# A nanobody against the immunity protein Imm1

A tyrosine on a beta strand is the landmark of this site on Imm1, an immunity protein from Sphingomonas. Around it lie acidic side chains, helices and a proline-rich tail. The binder is a nanobody with three binding loops, CDR1, CDR2 and CDR3.

Target sequence: MTGRSLEDCLQAIGQAIADVIDGDPDGAFLYAEVEPDMVYEALFLDRNGSVEYIDTSDVLSKALFDAWSASEPGKVWSTLSYAIVGSAFDASFQYPDEISDDEGPEDRRRRVLKARYGDKPIKYPPPPSDAMEV

Starting nanobody: QVQLVESGGGLVQAEGSLRLSCLVSGDVSRIRALGWYRQAPGKQREFVARINQFGYISYADSVRGRFTISKDNSKKTLYLQMGSLQPEDTAVYYCRLRGIWLYWGQGTQVTVSS

Here is the predicted structure of the unmutated complex.
Amino acid sequence: MTGRSLEDCLQAIGQAIADVIDGDPDGAFLYAEVEPDMVYEALFLDRNGSVEYIDTSDVLSKALFDAWSASEPGKVWSTLSYAIVGSAFDASFQYPDEISDDEGPEDRRRRVLKARYGDKPIKYPPPPSDAMEV
Amino acid sequence: QVQLVESGGGLVQAEGSLRLSCLVSGDVSRIRALGWYRQAPGKQREFVARINQFGYISYADSVRGRFTISKDNSKKTLYLQMGSLQPEDTAVYYCRLRGIWLYWGQGTQVTVSS
Repeated sequence: MTGRSLEDCLQAIGQAIADVIDGDPDGAFLYAEVEPDMVYEALFLDRNGSVEYIDTSDVLSKALFDAWSASEPGKVWSTLSYAIVGSAFDASFQYPDEISDDEGPEDRRRRVLKARYGDKPIKYPPPPSDAMEV
Repeated sequence: QVQLVESGGGLVQAEGSLRLSCLVSGDVSRIRALGWYRQAPGKQREFVARINQFGYISYADSVRGRFTISKDNSKKTLYLQMGSLQPEDTAVYYCRLRGIWLYWGQGTQVTVSS
């Protein structure tokens, strides 16, 4: 079992989240999906009824890829949900046989976020301006 | 809004070459990956090639060594150079941008005749 190596990777993910968050990382939630040779993640922070999308970092993205690479053959995951709770973390995985072919990745992320945040609005960066630049 | 417009598809004989282009317009400041996918008739859309935010390039096994992905940031254009084309490469090719959201182009048809 490579649990020590995966555990180290999960600790590194937590540290990378804390490094990109200004202030207390409690309430951070990361959702990640696996694509060929890549892990794509979105990071959110819930502070007192306001949920905000947080830009990731190269360190965090690499930590996620390392965690995926540390998985045993036949136990590679398709998604990761990673929550910081106080000074600890709670990680849960979905595997390929648990992923619906009928659900696209954006719909899946929206469903996961709805399950976690309910009706709380999520603040995203402003949309690109089509009229502001030539 | 981010828009993706593919071009360069067409009809080509086996062993021929094509270069696909994908013009990216809009705010591109949070791009995590740019890539090509394809969908043959009656099949699911499949991954072809990708450049991620770190500059790593990945290829599907079926195209490795024959296709080359590249980009020109000054032209906001993603390319797929396809060589040694076979009838099995016949598909609609889609450009995809992964950022905060996923964006797809309209697709461009590539048809390889034997």

Every structure and effect described here comes from a prediction model, and no binding was measured. Residues are numbered sequentially along each chain, not by an antibody scheme.

The landmark is the target's Y40, which the nanobody initially meets with R32 in CDR1 and R98, G99 and I100 in CDR3. Each mutant is built on the best design so far and compared with it, and its replacements are kept only if it takes the lead.

## Mutant 1

What does R96Y + L102P, in CDR3, do?

The pair is predicted to diminish binding sharply. R96 forms a salt bridge with the target's E35, while L102 rests against the target's P105 and E106 and hydrogen-bonds to E106 through its backbone. Tyrosine has no positive charge and proline has no backbone NH, so either could be responsible. The model cannot place the mutant reliably.

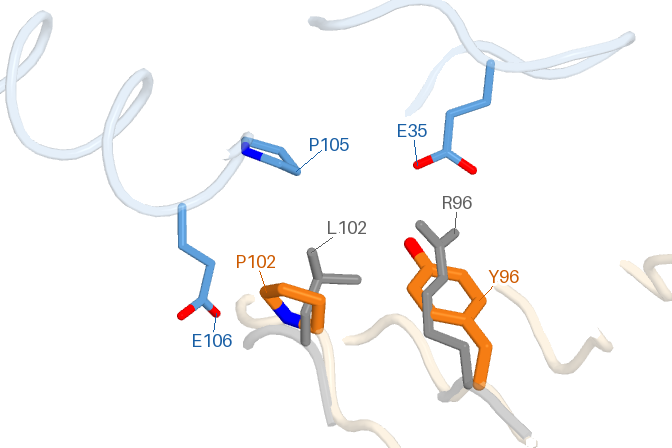
R96Y + L102P overlaid on the earlier pose near target E35, P105 and E106, with old side chains gray, new ones orange and target residues blue. Dashes in these pictures mark polar contacts in a single prediction; the text follows the consensus of the predictions, so the two can differ.

## Mutant 2

How does D27L + R98F + G99R + W101G fare?

Predicted affinity is much lower. In CDR1, D27 touches the target's P128. In CDR3, R98 and G99 meet the target's Y40, and W101 lies against its E106 and Y124. Losing the large tryptophan ring is a plausible cost, but four replacements and an uncertain structure leave the cause open.

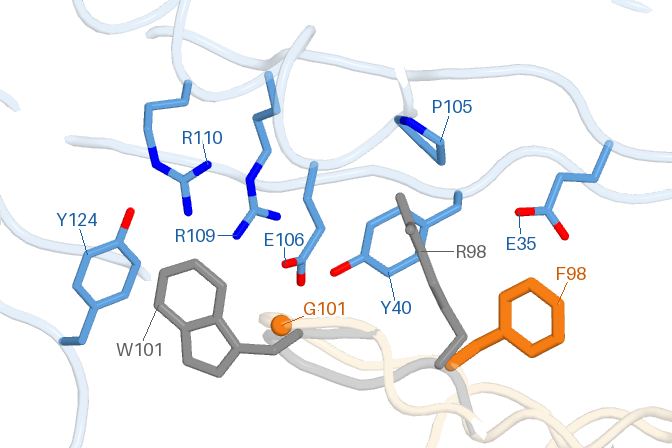
R98F and W101G overlaid on the earlier pose near target Y40, E106 and Y124.

## Mutant 3

What happens with R98L alone?

This mutant is expected to be a far weaker binder. R98 lies against the target's Y40, and leucine makes this CDR3 side chain shorter and uncharged. Arginine's reach or charge may matter in this setting, though there is no dependable complex to show how.

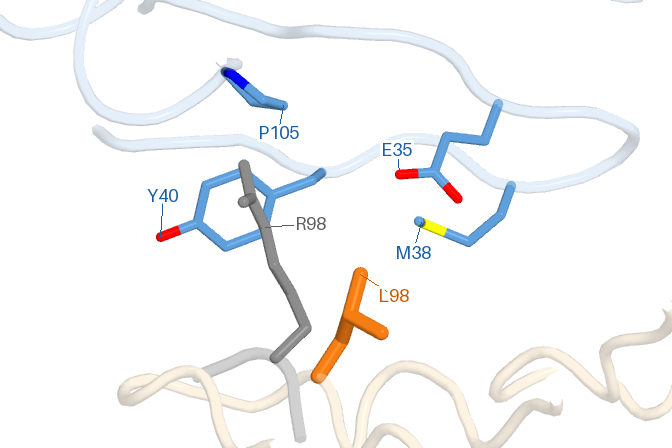
R98L with target E35, M38, Y40 and P105.

## Mutant 4

What is the effect of A33G in CDR1?

By the model, the nanobody is much less likely to bind, and its position becomes uncertain. A33 touches the target's M38. Glycine removes that methyl group and makes the backbone more flexible, and either change could explain the loss.

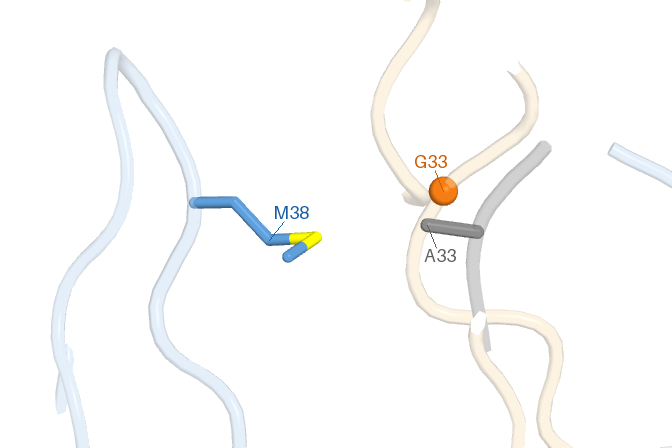
A33G beside target M38.

## Mutant 5

How does R98F + G99M, in CDR3, compare?

Predicted affinity is lower. F98 keeps arginine's contact with the target's Y40 and adds its M38, while M99 retains the backbone hydrogen bond to Y40.

The nanobody also moves. R30 leaves the target's P125 for S57, R32 loses its bond to the target's E41 backbone, and Q53 and F54 reach the target's D58 and K62, respectively. The losses may outweigh the gains, but neither replacement can be singled out.

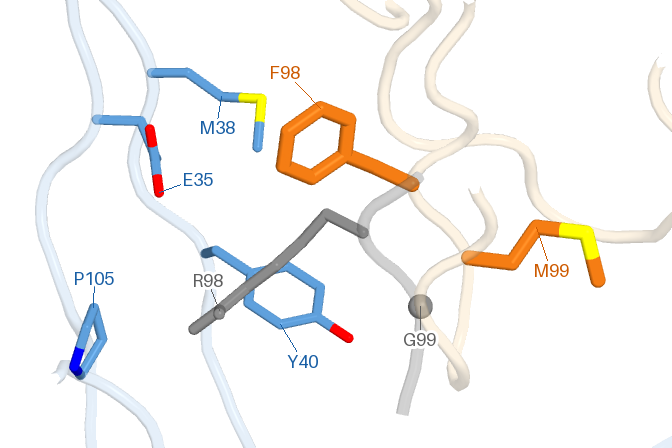
R98F + G99M near target M38, Y40 and P105.

## Mutant 6

What follows from I100Y + W101M in CDR3?

A large drop in binding is predicted, with no trustworthy structure. I100 nestles among the target's Y53, Y124 and P125, its backbone bonded to the target's Y40 and R109. Tyrosine may be too bulky there, or methionine may substitute poorly for the broad ring of W101 against the target's Y124.

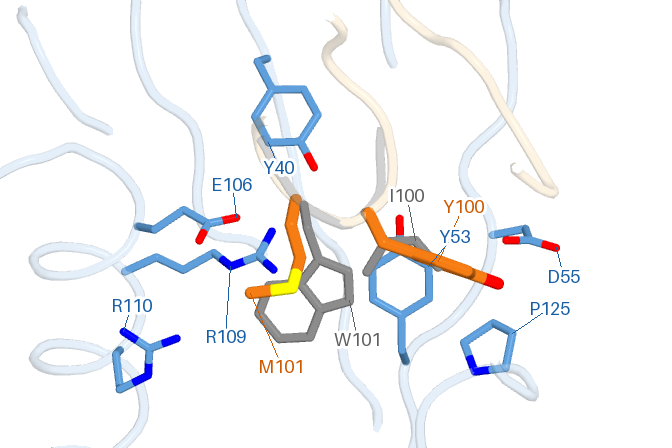
I100Y + W101M overlaid on the earlier pose near target Y40, Y53, E106 and R109.

## Mutant 7

What does R50Q + Q53L do in CDR2?

The mutant is expected to be a much weaker binder. R50 forms a salt bridge with the target's E35, bonds to its P36 backbone and touches its M38, whereas Q53 only grazes the target's D58 and S61. The lost charge is the likelier culprit, although the model settles on no arrangement that could confirm it.

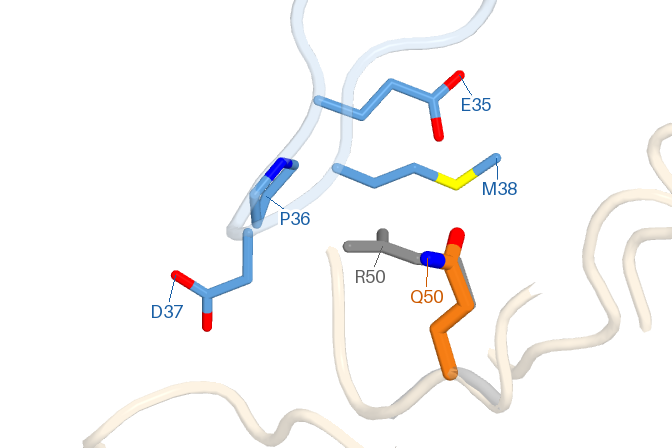
R50Q overlaid on the earlier pose near target E35, P36, D37 and M38.

## Mutant 8

How does R32F, in CDR1, fare?

It is predicted to boost binding and becomes the best design so far. R32 touches the target's Y40, forms a salt bridge with its E41, and hydrogen-bonds to its S61 and E41 backbone. F32 gives up those polar bonds and lays its ring against Y40 and E41.

As the nanobody resettles, R30 leaves the target's D55 and P125, takes over the E41 salt bridge and bonds to the target's T56. The design thus seems to gain an aromatic contact while keeping a partner for the acid.

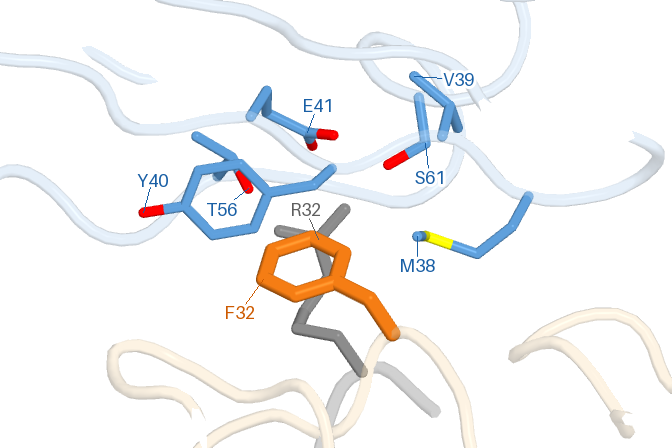
R32F among target V39, Y40, E41 and S61.

## Mutant 9

What comes of S29H + R98L + I100L + L102D?

Predicted affinity is higher, and all four replacements carry forward. In CDR1, S29 has no lasting contact, but H29 touches the target's Y53 and P127 and hydrogen-bonds to its D55 and P125 backbone.

In CDR3, L98 covers the target's M38 and Y40 and removes a positive charge near its R109. L100 stays against the target's Y53 and Y124 but loses the backbone bond to Y40. D102 keeps only the backbone bond to the target's E106. The nanobody shifts, bringing I31 to the target's V134.

No single replacement can take the credit. Since R98L alone is unfavorable in mutant 3, its effect seems to depend on the surrounding sequence.

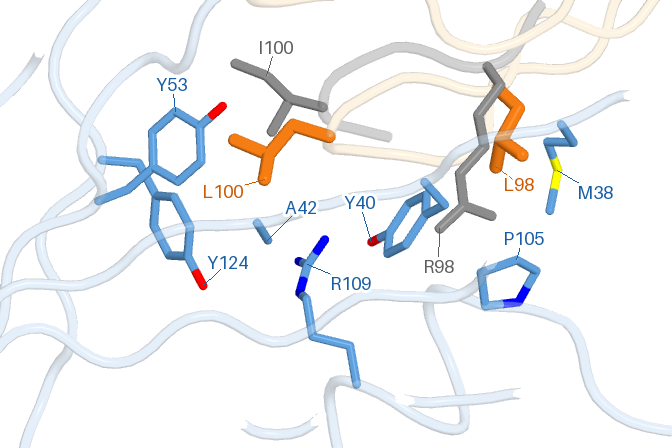
R98L and I100L near target M38, Y40, Y53, R109 and Y124.

## Mutant 10

What is the result of D27Y + R30L + L98V + G99I?

Binding becomes far less likely, by the model, and no clear complex emerges. R30 in CDR1 now forms salt bridges with the target's E41 and D58 and hydrogen bonds with its T56 and S61, none of which a leucine side chain can make. That is a likely cost, though the changes at D27, beside the target's P127, and at L98 and G99, beside its Y40, may contribute.

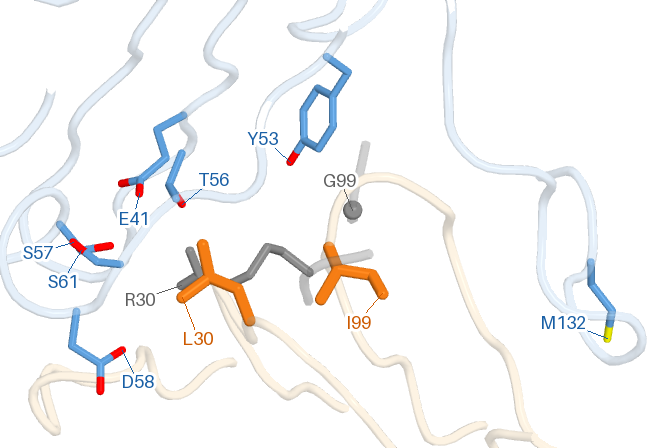
R30L and G99I near target E41, Y53, T56, D58 and S61.

## Mutant 11

How does H29F + L100I compare?

These replacements are predicted to diminish binding greatly, leaving the placement unresolved. Phenylalanine keeps a ring in CDR1 but cannot make histidine's hydrogen bonds to the target's D55 and P125. Isoleucine restores the original CDR3 residue beside the target's Y53 and Y124, so suspicion falls mainly on H29F.

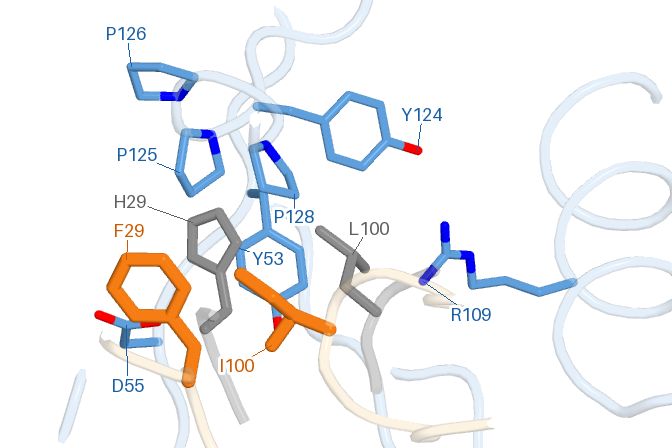
H29F + L100I near target Y53, D55, Y124 and P125.

## Mutant 12

What does D102Y do in CDR3?

Predicted affinity is far lower. Y102 touches the target's E106 but loses the backbone hydrogen bond to it. The nanobody moves: Y56 reaches the target's F65, while D27 and I31 let go of the target's tail at P127, S129 and V134. The bulky ring may be disturbing the fit well beyond its own loop.

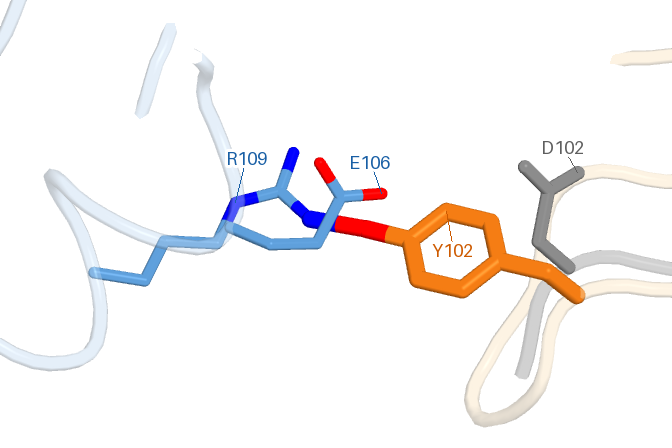
D102Y near target E106 and R109, with the earlier binder overlaid on the new pose.

## Mutant 13

What happens with N52Y + L100R?

A much weaker binder is expected, with no reliable structure. N52 in CDR2 hydrogen-bonds to the target's D37 backbone, where tyrosine may be too large. In CDR3, arginine would put a positive charge between the target's Y53 and Y124 and close to its R109. Either mismatch could suffice.

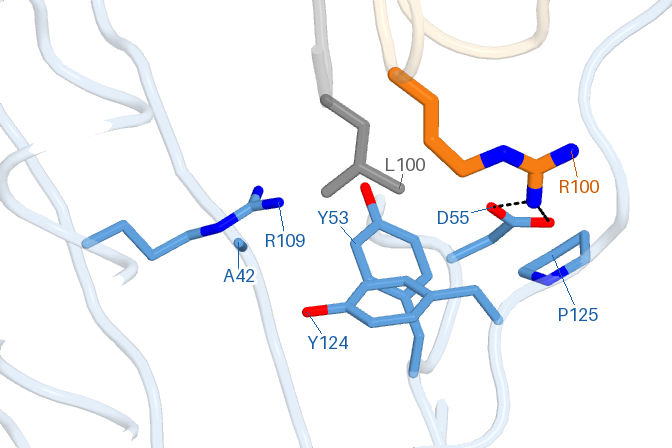
L100R near target Y53, R109 and Y124.

## Mutant 14

How does H29W + Q53V + S58R + W101I fare?

The model makes it far less likely to bind and cannot position it with confidence. All three loops change. H29, Q53 and S58 hydrogen-bond to the target's D55, V39 backbone and D37, respectively, while W101 covers its E106 and Y124. Several polar contacts and an aromatic one are at risk together, so the cause cannot be assigned.

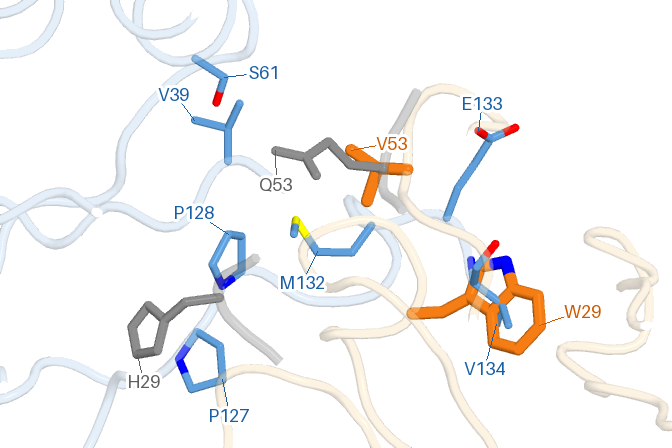
H29W and Q53V overlaid on the earlier pose near target V39, S61, P127 and P128.

## Mutant 15

What is the effect of G99S + L100I in CDR3?

This pair is predicted to boost binding and gives the new best design so far. S99, like glycine, only brushes the target's Y40. I100 stays against the target's Y53 and Y124, keeps the backbone bond to its R109 and regains the one to Y40. Elsewhere, A33 returns to the target's M38 and Y56 meets its D37, while H29 loosens against its D55.

The recovered backbone bond may explain the gain, though serine could help shape the loop. The result also strengthens the case against H29F in mutant 11.

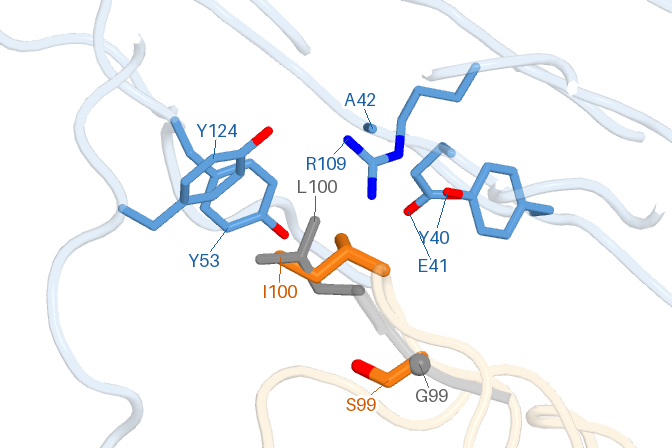
G99S + L100I near target Y40, Y53, R109 and Y124.

## Mutant 16

What does D102R do in CDR3?

Predicted affinity is lower. R102 keeps the backbone bond to the target's E106 and adds a salt bridge with its D107, while A33 loses touch with the target's M38. These contacts do not readily explain the drop, but they show that an extra salt bridge need not improve a design.

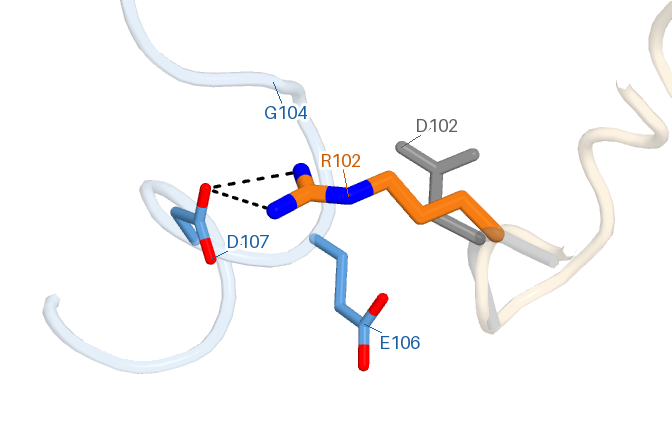
R102 from the D102R replacement near target G104, E106 and D107.

## Mutant 17

How does I31T + R96V compare?

It is expected to be a far weaker binder. I31 in CDR1 lies against the target's M132 and V134, whereas the smaller, more polar threonine holds no lasting contact. R96 in CDR3 now only skims the target's P105, and valine makes no stable contact.

The nanobody shifts, with V24, D27 and H29 losing the target's M132, P127 and Y53, respectively. A weakened hydrophobic hold on the tail is a reasonable explanation, though R96V may share the blame.

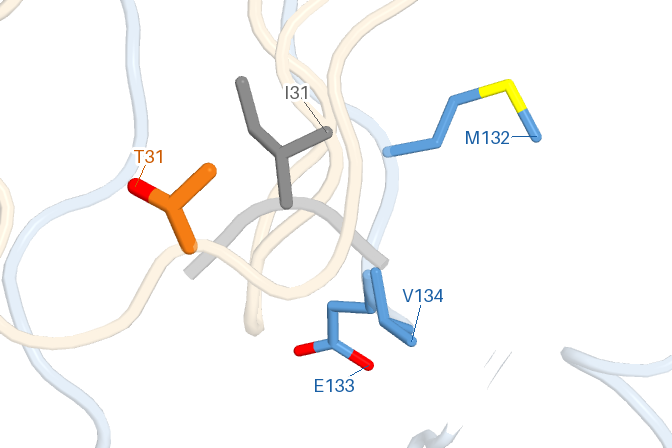
I31T beside target M132, E133 and V134.

## Mutant 18

What follows from V28M + R30W + F32Y + L34G in CDR1?

The set is predicted to diminish binding severely. M28 reaches the target's M132, which valine does not, and Y32 keeps phenylalanine's contacts while adding hydrogen bonds to the target's E41 backbone and T56. However, W30 merely touches the target's D58 and A131, giving up arginine's salt bridges and hydrogen bonds, and G34 loses leucine's contact with the target's V134. These losses probably outweigh the additions.

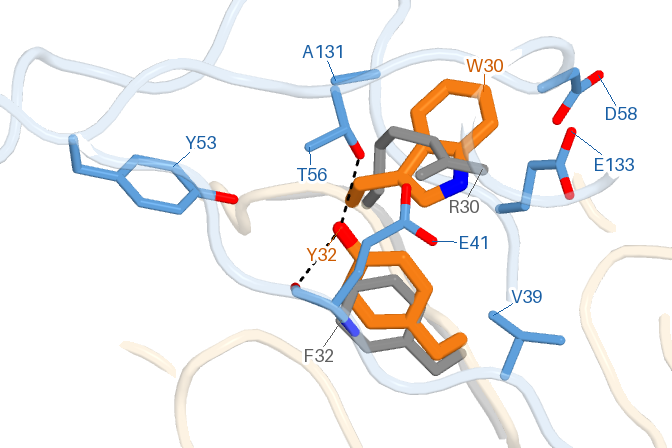
R30W and F32Y near target V39, E41, T56, D58 and A131.

## What Imm1 wants from a binder

Mutant 15 is the best design overall, with a confidently modelled interface and a much higher predicted affinity than the starting nanobody. It carries S29H + R32F + R98L + G99S + L102D, with position 100 back at isoleucine.

Final nanobody: QVQLVESGGGLVQAEGSLRLSCLVSGDVHRIFALGWYRQAPGKQREFVARINQFGYISYADSVRGRFTISKDNSKKTLYLQMGSLQPEDTAVYYCRLLSIWDYWGQGTQVTVSS

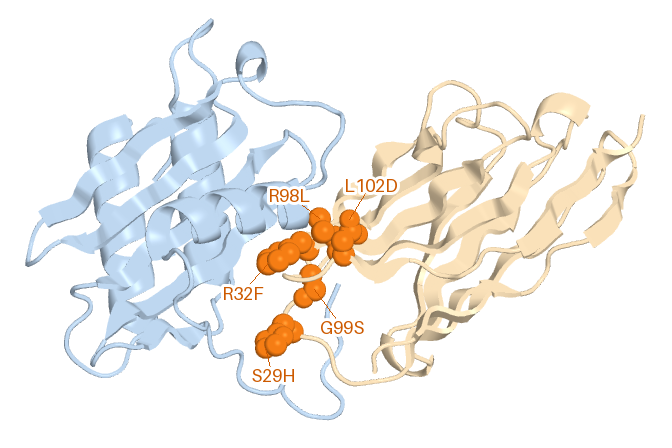
The final complex, with the target pale blue, the nanobody pale orange and the side chains that differ from the start as orange spheres.

The predictions favor hydrophobic cover over the target's M38 and Y40, supplied by the binder's F32, A33 and L98, the last only alongside other replacements. They also favor I100 and W101 against the target's Y124, backbone hydrogen bonds from CDR3 to the target's Y40, E106 and R109, and nonpolar I31 and L34 against the target's tail.

Around this core, the favored design has well-placed polar groups: R30 facing the target's E41 and D58, R50 facing its E35 and D37, and H29 bonding to its P125 backbone. Much of this evidence comes from combined replacements, so individual roles remain inferences.

The predictions argue against glycine at binder position 33, tyrosine or arginine at 102 and, less directly, bulky or charged residues at 100 or the loss of R30 or R50. Although the site is acidic, they favor positive charge only at particular positions.